Client: The target is a NIF system FeS cluster assembly NifU N-terminal domain-containing protein from Gemmatimonadota.

Target sequence: MSGKASAASMAAMYQDALLAHHRAPHNRREMGDATASAVHKNPVCGDEIRVMVRVDGDELVDVSFTGRGCSIATASASMMTDATVGQSVGDAVALAEQVERMLTGADGALPDGLAPLRGVAPFAGRHGCARMPWQALREALST

Starting minibinder: DPLLDFDFDRASPAEREEYRREFYRELGIDPEDREQRMSDAALKADLEFIREIVEHRRAAAAQ

Backbone model:
Amino acid sequence: MSGKASAASMAAMYQDALLAHHRAPHNRREMGDATASAVHKNPVCGDEIRVMVRVDGDELVDVSFTGRGCSIATASASMMTDATVGQSVGDAVALAEQVERMLTGADGALPDGLAPLRGVAPFAGRHGCARMPWQALREALST
Amino acid sequence: DPLLDFDFDRASPAEREEYRREFYRELGIDPEDREQRMSDAALKADLEFIREIVEHRRAAAAQ
Repeated sequence: MSGKASAASMAAMYQDALLAHHRAPHNRREMGDATASAVHKNPVCGDEIRVMVRVDGDELVDVSFTGRGCSIATASASMMTDATVGQSVGDAVALAEQVERMLTGADGALPDGLAPLRGVAPFAGRHGCARMPWQALREALST
Repeated sequence: DPLLDFDFDRASPAEREEYRREFYRELGIDPEDREQRMSDAALKADLEFIREIVEHRRAAAAQ
């Protein structure tokens, strides 16, 4: 392609993994036995995402979210639940910090499951959407 | 290129709803899934994001 997008290709504008998580988000459900939860507003669209966790000892034994946001916020939340279930609280917080550093321009490795979030980095106006589920996770874990 | 050129701010409520259904159809999202229904603000944000991606790719291709 000589750099022109076709009208039939809106789905092609999204990275495949980002789109897959938007179409079928992982762990979008209520958690009746949550140890903690936090709600964070999407700064771009004003929608809200609630993150719920169940912590047993130092391990996140379950992570889920509810709510609706833009495609990036939803996909980020989905990826976040996959990446943090089974981790220690400290490792989950460290991962949230890695994501924030990646968005603000620092190089660094991310787990393969979070690699699609690197595609958001060039779009500074969208960083808030990607960051929001991670901010809610940190709030939930700090209670 | 009606999906990319849609003027969300000038559109009537009916035009926005039709756009939403087309947007969902293009992405393979069930427009009747209440749990996945995006607000008007979220949908507008996604349209703006896609426009940013198109412009970013156009700039890269001009190198």

All structures and outcomes here are computed predictions, not measurements.

The first variant combines Asp1Asn, Phe23Tyr and Ile29Leu. The binder's Asp1 grazes target Ser6 and Ala7, its first-helix Phe23 rests on target Met10, and its loop residue Ile29 meets target His22 and Arg23. What happens?

Consultant: It comes out far ahead in the prediction and becomes the reference. Asn1 hydrogen-bonds to the target's Ala8 backbone, Tyr23 keeps target Met10 while adding a hydrogen bond to His22, and Leu29 retains the old packing. The added bonds may help, but no single mutation can take the credit.

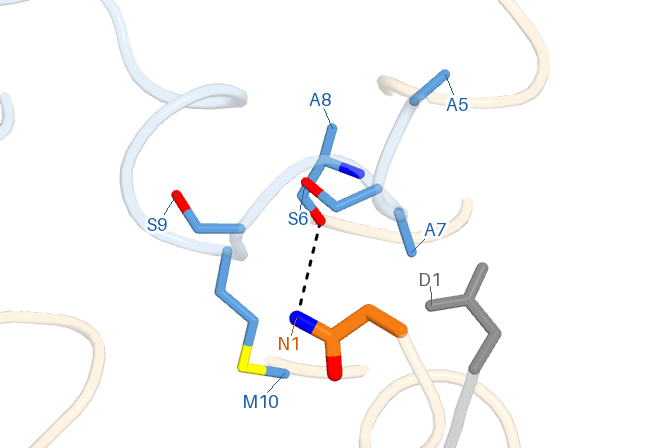
Asp1Asn near target Ser6, Ala7 and Ala8, with the old side chain gray, the new one orange and target residues blue. Throughout, dashed lines are the polar contacts of just the one model drawn; the description keeps to bonds found in a majority of the models.

Client: Next come Leu29Gln, Asp33Trp and His56Leu. Leu29 touches target His22 and Arg23, loop residue Asp33 forms a salt bridge with target Arg28, and second-helix His56 lies against target Pro122 and Phe123.

Consultant: This variant underperforms badly in silico, with no reliable placement on the target. Losing nonpolar packing or a charge pair could be responsible, but the mutations' effects cannot be separated.

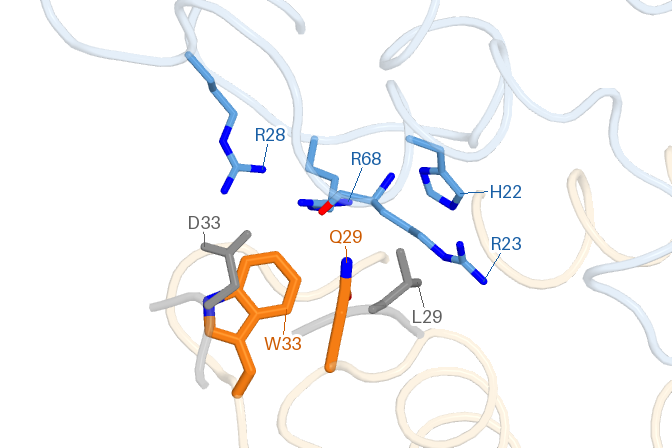
Leu29Gln and Asp33Trp overlaid on the reference pose, near target His22, Arg23 and Arg28.

Client: What about Met38Gln alone? This loop methionine leans on target His22 and Arg68.

Consultant: It is predicted to improve binding and is carried forward. Gln38 hydrogen-bonds to the backbone of target Gly69, suggesting that an amide suits this polar edge of the target loop. Contacts also shift elsewhere, with binder Leu4 reaching target Met13.

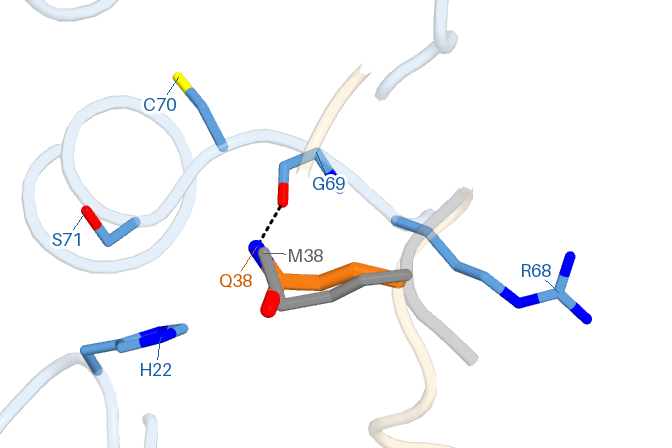
Met38Gln beside target His22, Arg68 and Gly69.

Client: Now take Asn1Met, Gln38Thr and Val54Gln together. Asn1 contacts target Ala8 and Met10, Gln38 bonds to target Gly69, and second-helix Val54 touches target Met13.

Consultant: The combination falls far behind in the prediction. Binder Met1 has no lasting contact, Thr38 only brushes target Gly69, and Gln54 still meets target Met13. The lost bonds to the target backbone are plausible causes, though none of these mutations is isolated.

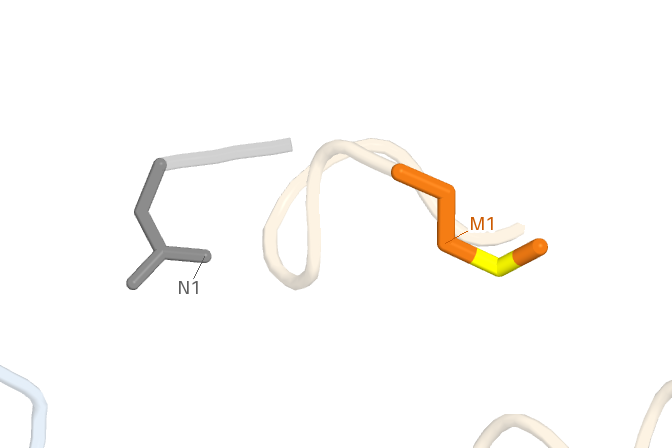
Asn1Met, with the previous binder superimposed on the variant's pose.

Client: Leu29Ile restores the starting residue where leucine sits against target His22 and Arg23. How does it compare?

Consultant: It outperforms the reference in silico and replaces it. Ile29 has the same partners, so the contacts don't explain the gain, though its branching may fit better. This suggests the first variant owed its advantage to one or both of its other mutations.

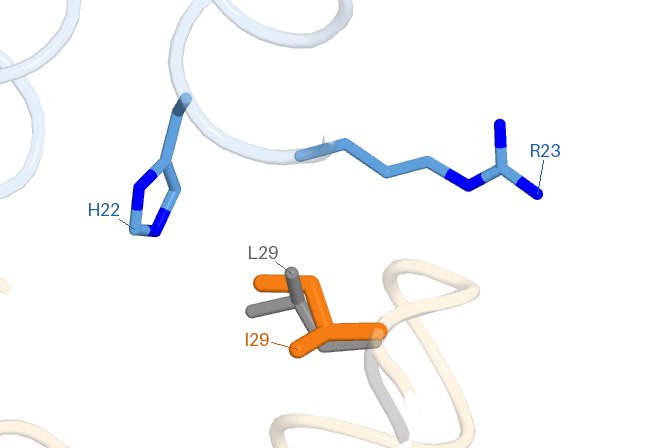
Leu29Ile next to target His22 and Arg23.

Client: And Tyr23Met? In the reference, the tyrosine covers target Met10 and hydrogen-bonds to target Tyr14 and His22.

Consultant: That is predicted to destabilize the complex, so tyrosine stays. Met23 still touches target Met10 but makes neither hydrogen bond. The site seems to favor a rigid ring with a polar tip over a flexible, nonpolar chain.

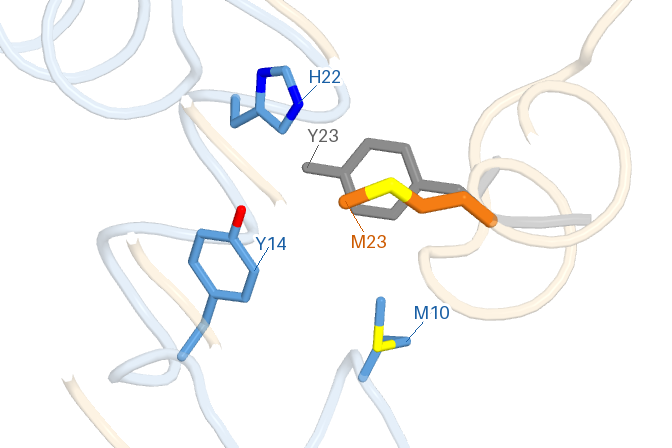
Tyr23Met among target Met10, Tyr14 and His22.

Client: Phe6Val changes a residue in the binder's opening loop that has no consistent contact with the target. Does it matter?

Consultant: The variant comes out behind in the prediction. Val6 has no consistent contact either, but binder Glu26 loses target Ser9, and binder Phe49 loses target Leu18. Perhaps the larger ring supports the binder's own shape and so acts indirectly.

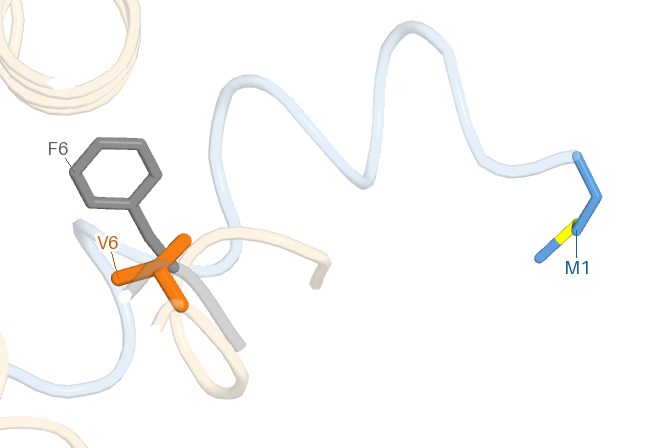
Phe6Val shown with target Met1.

Client: What does Arg57Met do? This second-helix arginine lies along target Met13 and hydrogen-bonds to its backbone.

Consultant: It is predicted to impair binding severely, and no dependable bound arrangement emerges. Methionine offers a long nonpolar chain but cannot donate arginine's side-chain hydrogen bond, which may help anchor this end of the helix.

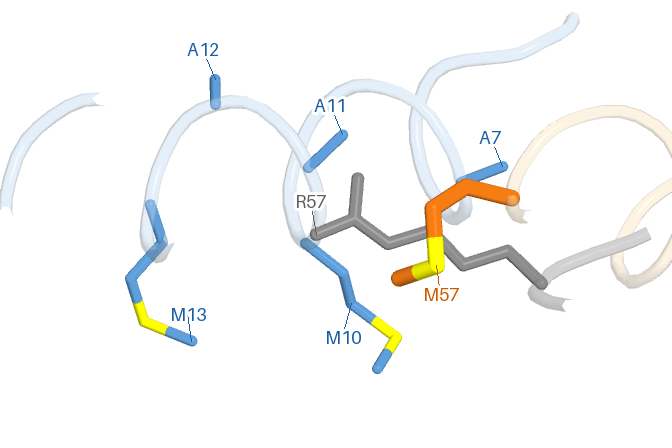
Arg57Met near target Ala12 and Met13.

Client: Next is Gln36Pro, where the loop glutamine hydrogen-bonds to the backbone of target Arg23.

Consultant: It comes out about level in the prediction, and the reference stands. Pro36 gives up that bond and rests against target Arg68, while binder Arg34 gains a bond to the target's His22 backbone. Gains and losses may roughly cancel.

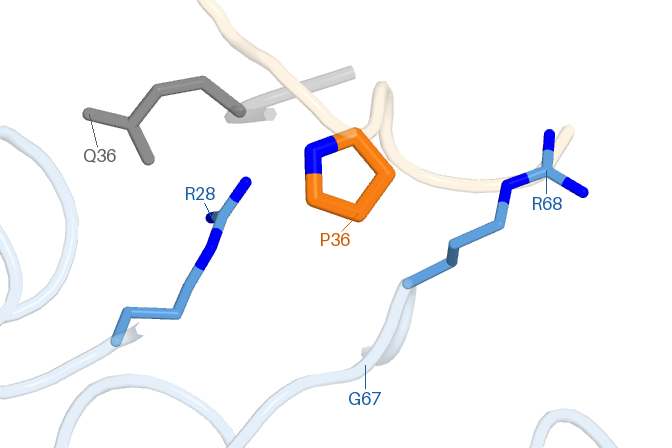
Gln36Pro near target Arg28 and Arg68, with the previous binder superimposed on the variant's pose.

Client: In the same loop, Arg34 uses its backbone to hydrogen-bond to target Arg68. How does Arg34Tyr fare?

Consultant: It underperforms by a wide margin in silico, leaving the binder's position uncertain. A backbone contact doesn't explain that, since tyrosine could make it too. The arginine side chain may help maintain the loop's shape.

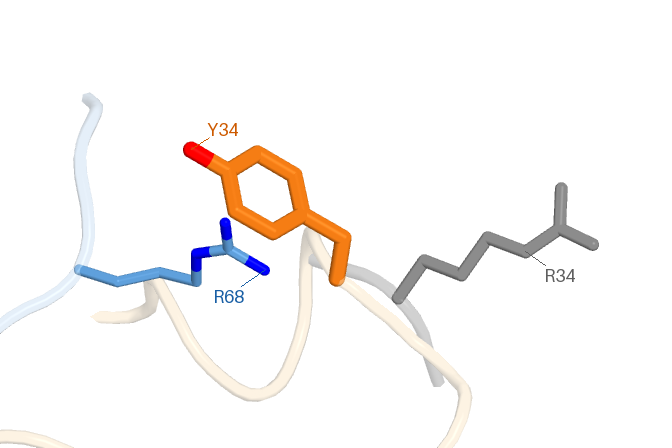
Arg34Tyr overlaid on the reference pose, beside target Arg68.

Client: What about Gln38Tyr, replacing the glutamine that bonds to the target's Gly69 backbone?

Consultant: It is predicted to destabilize the complex greatly. Tyr38 instead presses against target His22 and hydrogen-bonds to it, while binder Ile29 loses target Arg23. The ring may disturb neighboring packing, and like methionine and threonine here, it lacks the Gly69 bond.

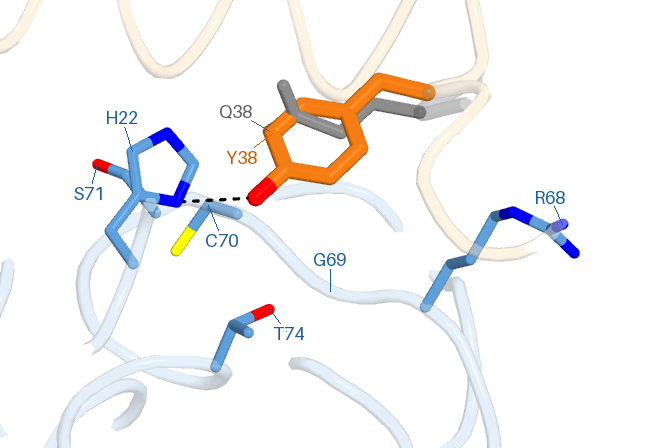
Gln38Tyr among target His22, Arg68 and Gly69.

Client: Arg57Gly removes the side chain that touches target Met13 and bonds to its backbone. What follows?

Consultant: The variant lands behind in the prediction, with Gly57 making no persistent target contact. Both replacements here point to a role for arginine's hydrogen bond, although the contacts don't explain why glycine costs less than methionine.

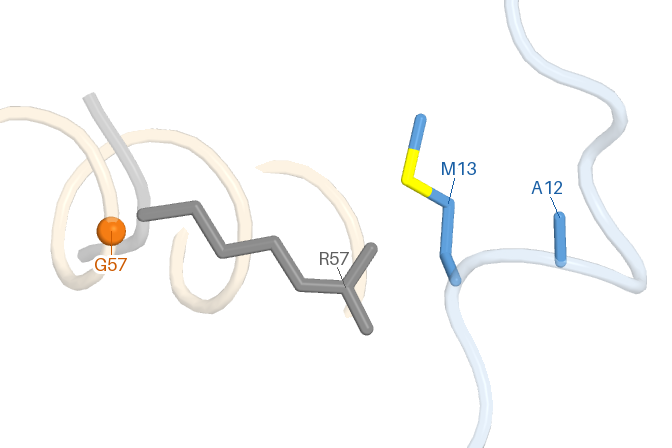
Arg57Gly beside target Ala12 and Met13.

Client: Consider Asp46Met. This second-helix aspartate nestles against target Cys70 and Ser71, hydrogen-bonding to the serine's backbone and side chain.

Consultant: The mutation is predicted to impair binding sharply, and the binder cannot be placed with confidence. A short carboxylate can accept hydrogen bonds from both a backbone amide and a hydroxyl, an arrangement that methionine probably cannot replace.

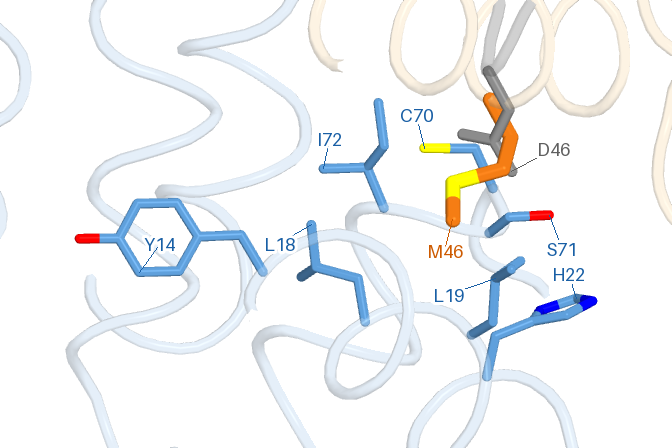
Asp46Met near target Tyr14, Cys70 and Ser71.

Client: One helical turn along, Ile50 sits against target Met10, Met13 and Tyr14. What happens with Ile50Arg?

Consultant: It underperforms in silico. Arg50 finds no stable partner on the target, and binder Asn1 and Leu3 lose their hold on target Met10. A long, charged side chain probably suits this nonpolar patch poorly.

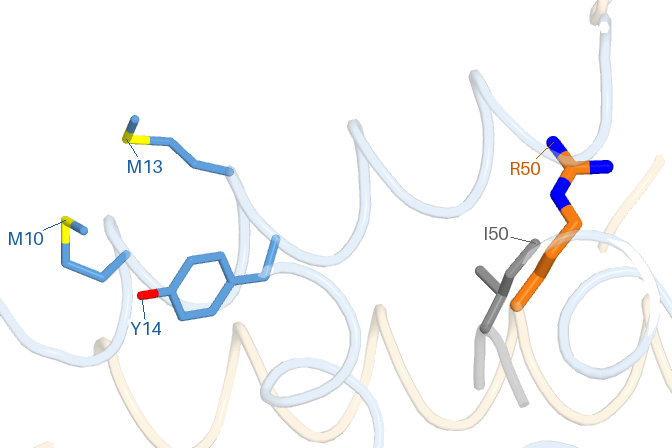
Ile50Arg with target Met10, Met13 and Tyr14.

Client: Glu52Asp shortens a second-helix residue that touches target Phe123 and forms a salt bridge with target Arg126. What is the effect?

Consultant: Predicted binding is essentially unchanged, and glutamate stays. Asp52 keeps both interactions, although binder Glu48 trades its salt bridge with target Arg126 for a backbone hydrogen bond. Either acid seems able to reach from position 52.

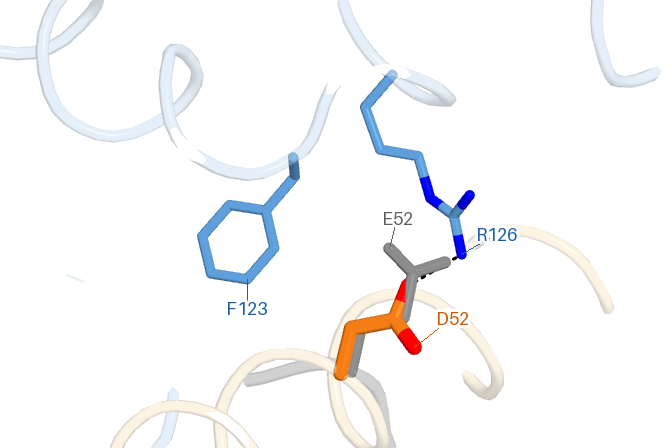
Glu52Asp beside target Phe123 and Arg126.

Client: And Ile50Trp, at the isoleucine contacting target Met10, Met13 and Tyr14?

Consultant: That comes out far behind in the prediction. Trp50 touches target Met10, Ala11 and Tyr14 but misses Met13, and binder Asn1 and Leu4 lose contacts. As with arginine, a larger side chain may displace the binder's opening loop, so being hydrophobic appears insufficient.

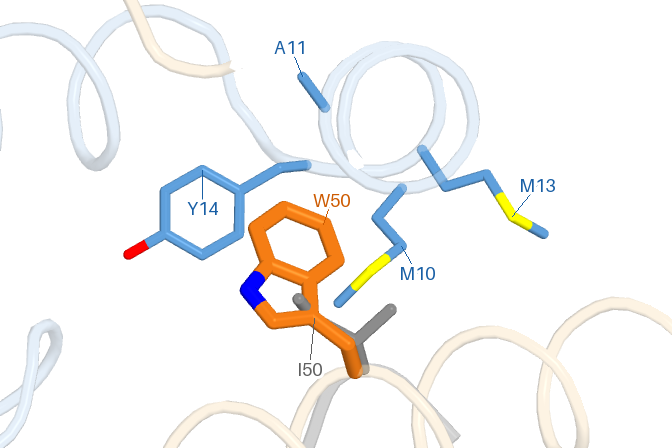
Ile50Trp among target Met10, Ala11, Met13 and Tyr14.

Client: Which design ranks highest overall?

Consultant: The one carrying Asp1Asn, Phe23Tyr and Met38Gln, with isoleucine back at position 29. It comes out far ahead of the start in the prediction, with a confidently modelled interface.

Its sequence: NPLLDFDFDRASPAEREEYRREYYRELGIDPEDREQRQSDAALKADLEFIREIVEHRRAAAAQ

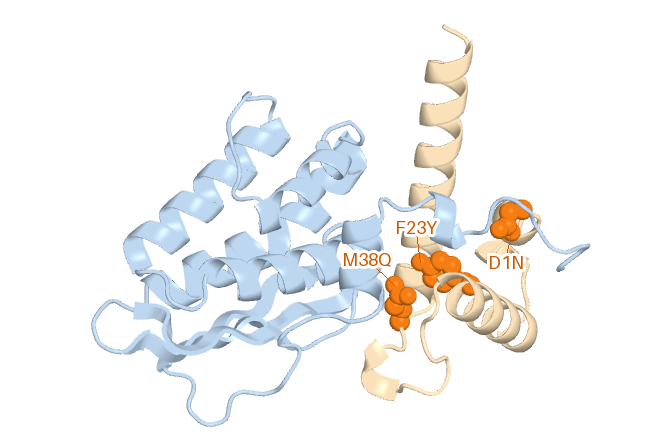
The final complex, with the target pale blue, the binder pale orange and side chains that differ from the start as orange spheres.

Client: So what does this target want from a binder?

Consultant: The predictions favor closely fitted nonpolar packing bordered by hydrogen bonds, often to the target's backbone. The target's Met10, Met13 and Tyr14 patch prefers a compact hydrophobic residue, isoleucine, at binder position 50. Binder Tyr23 supplies both packing and hydrogen bonds, and isoleucine beats leucine at position 29, against target His22 and Arg23.

The favored polar anchors are binder Asp46 to target Ser71, binder Gln38 to target Gly69, and binder Arg57 to target Met13. Either acid at position 52 pairs with target Arg126. Binder Asn1 and Phe49 also sit in the modelled interface, though no variant isolates their contributions.

The predictions argue against bulk or charge at position 50, methionine at 23, 46 or 57, glycine at 57, and tyrosine at 34 or 38. They tolerate proline at 36, but favor keeping binder Phe6, even though it lies outside the interface.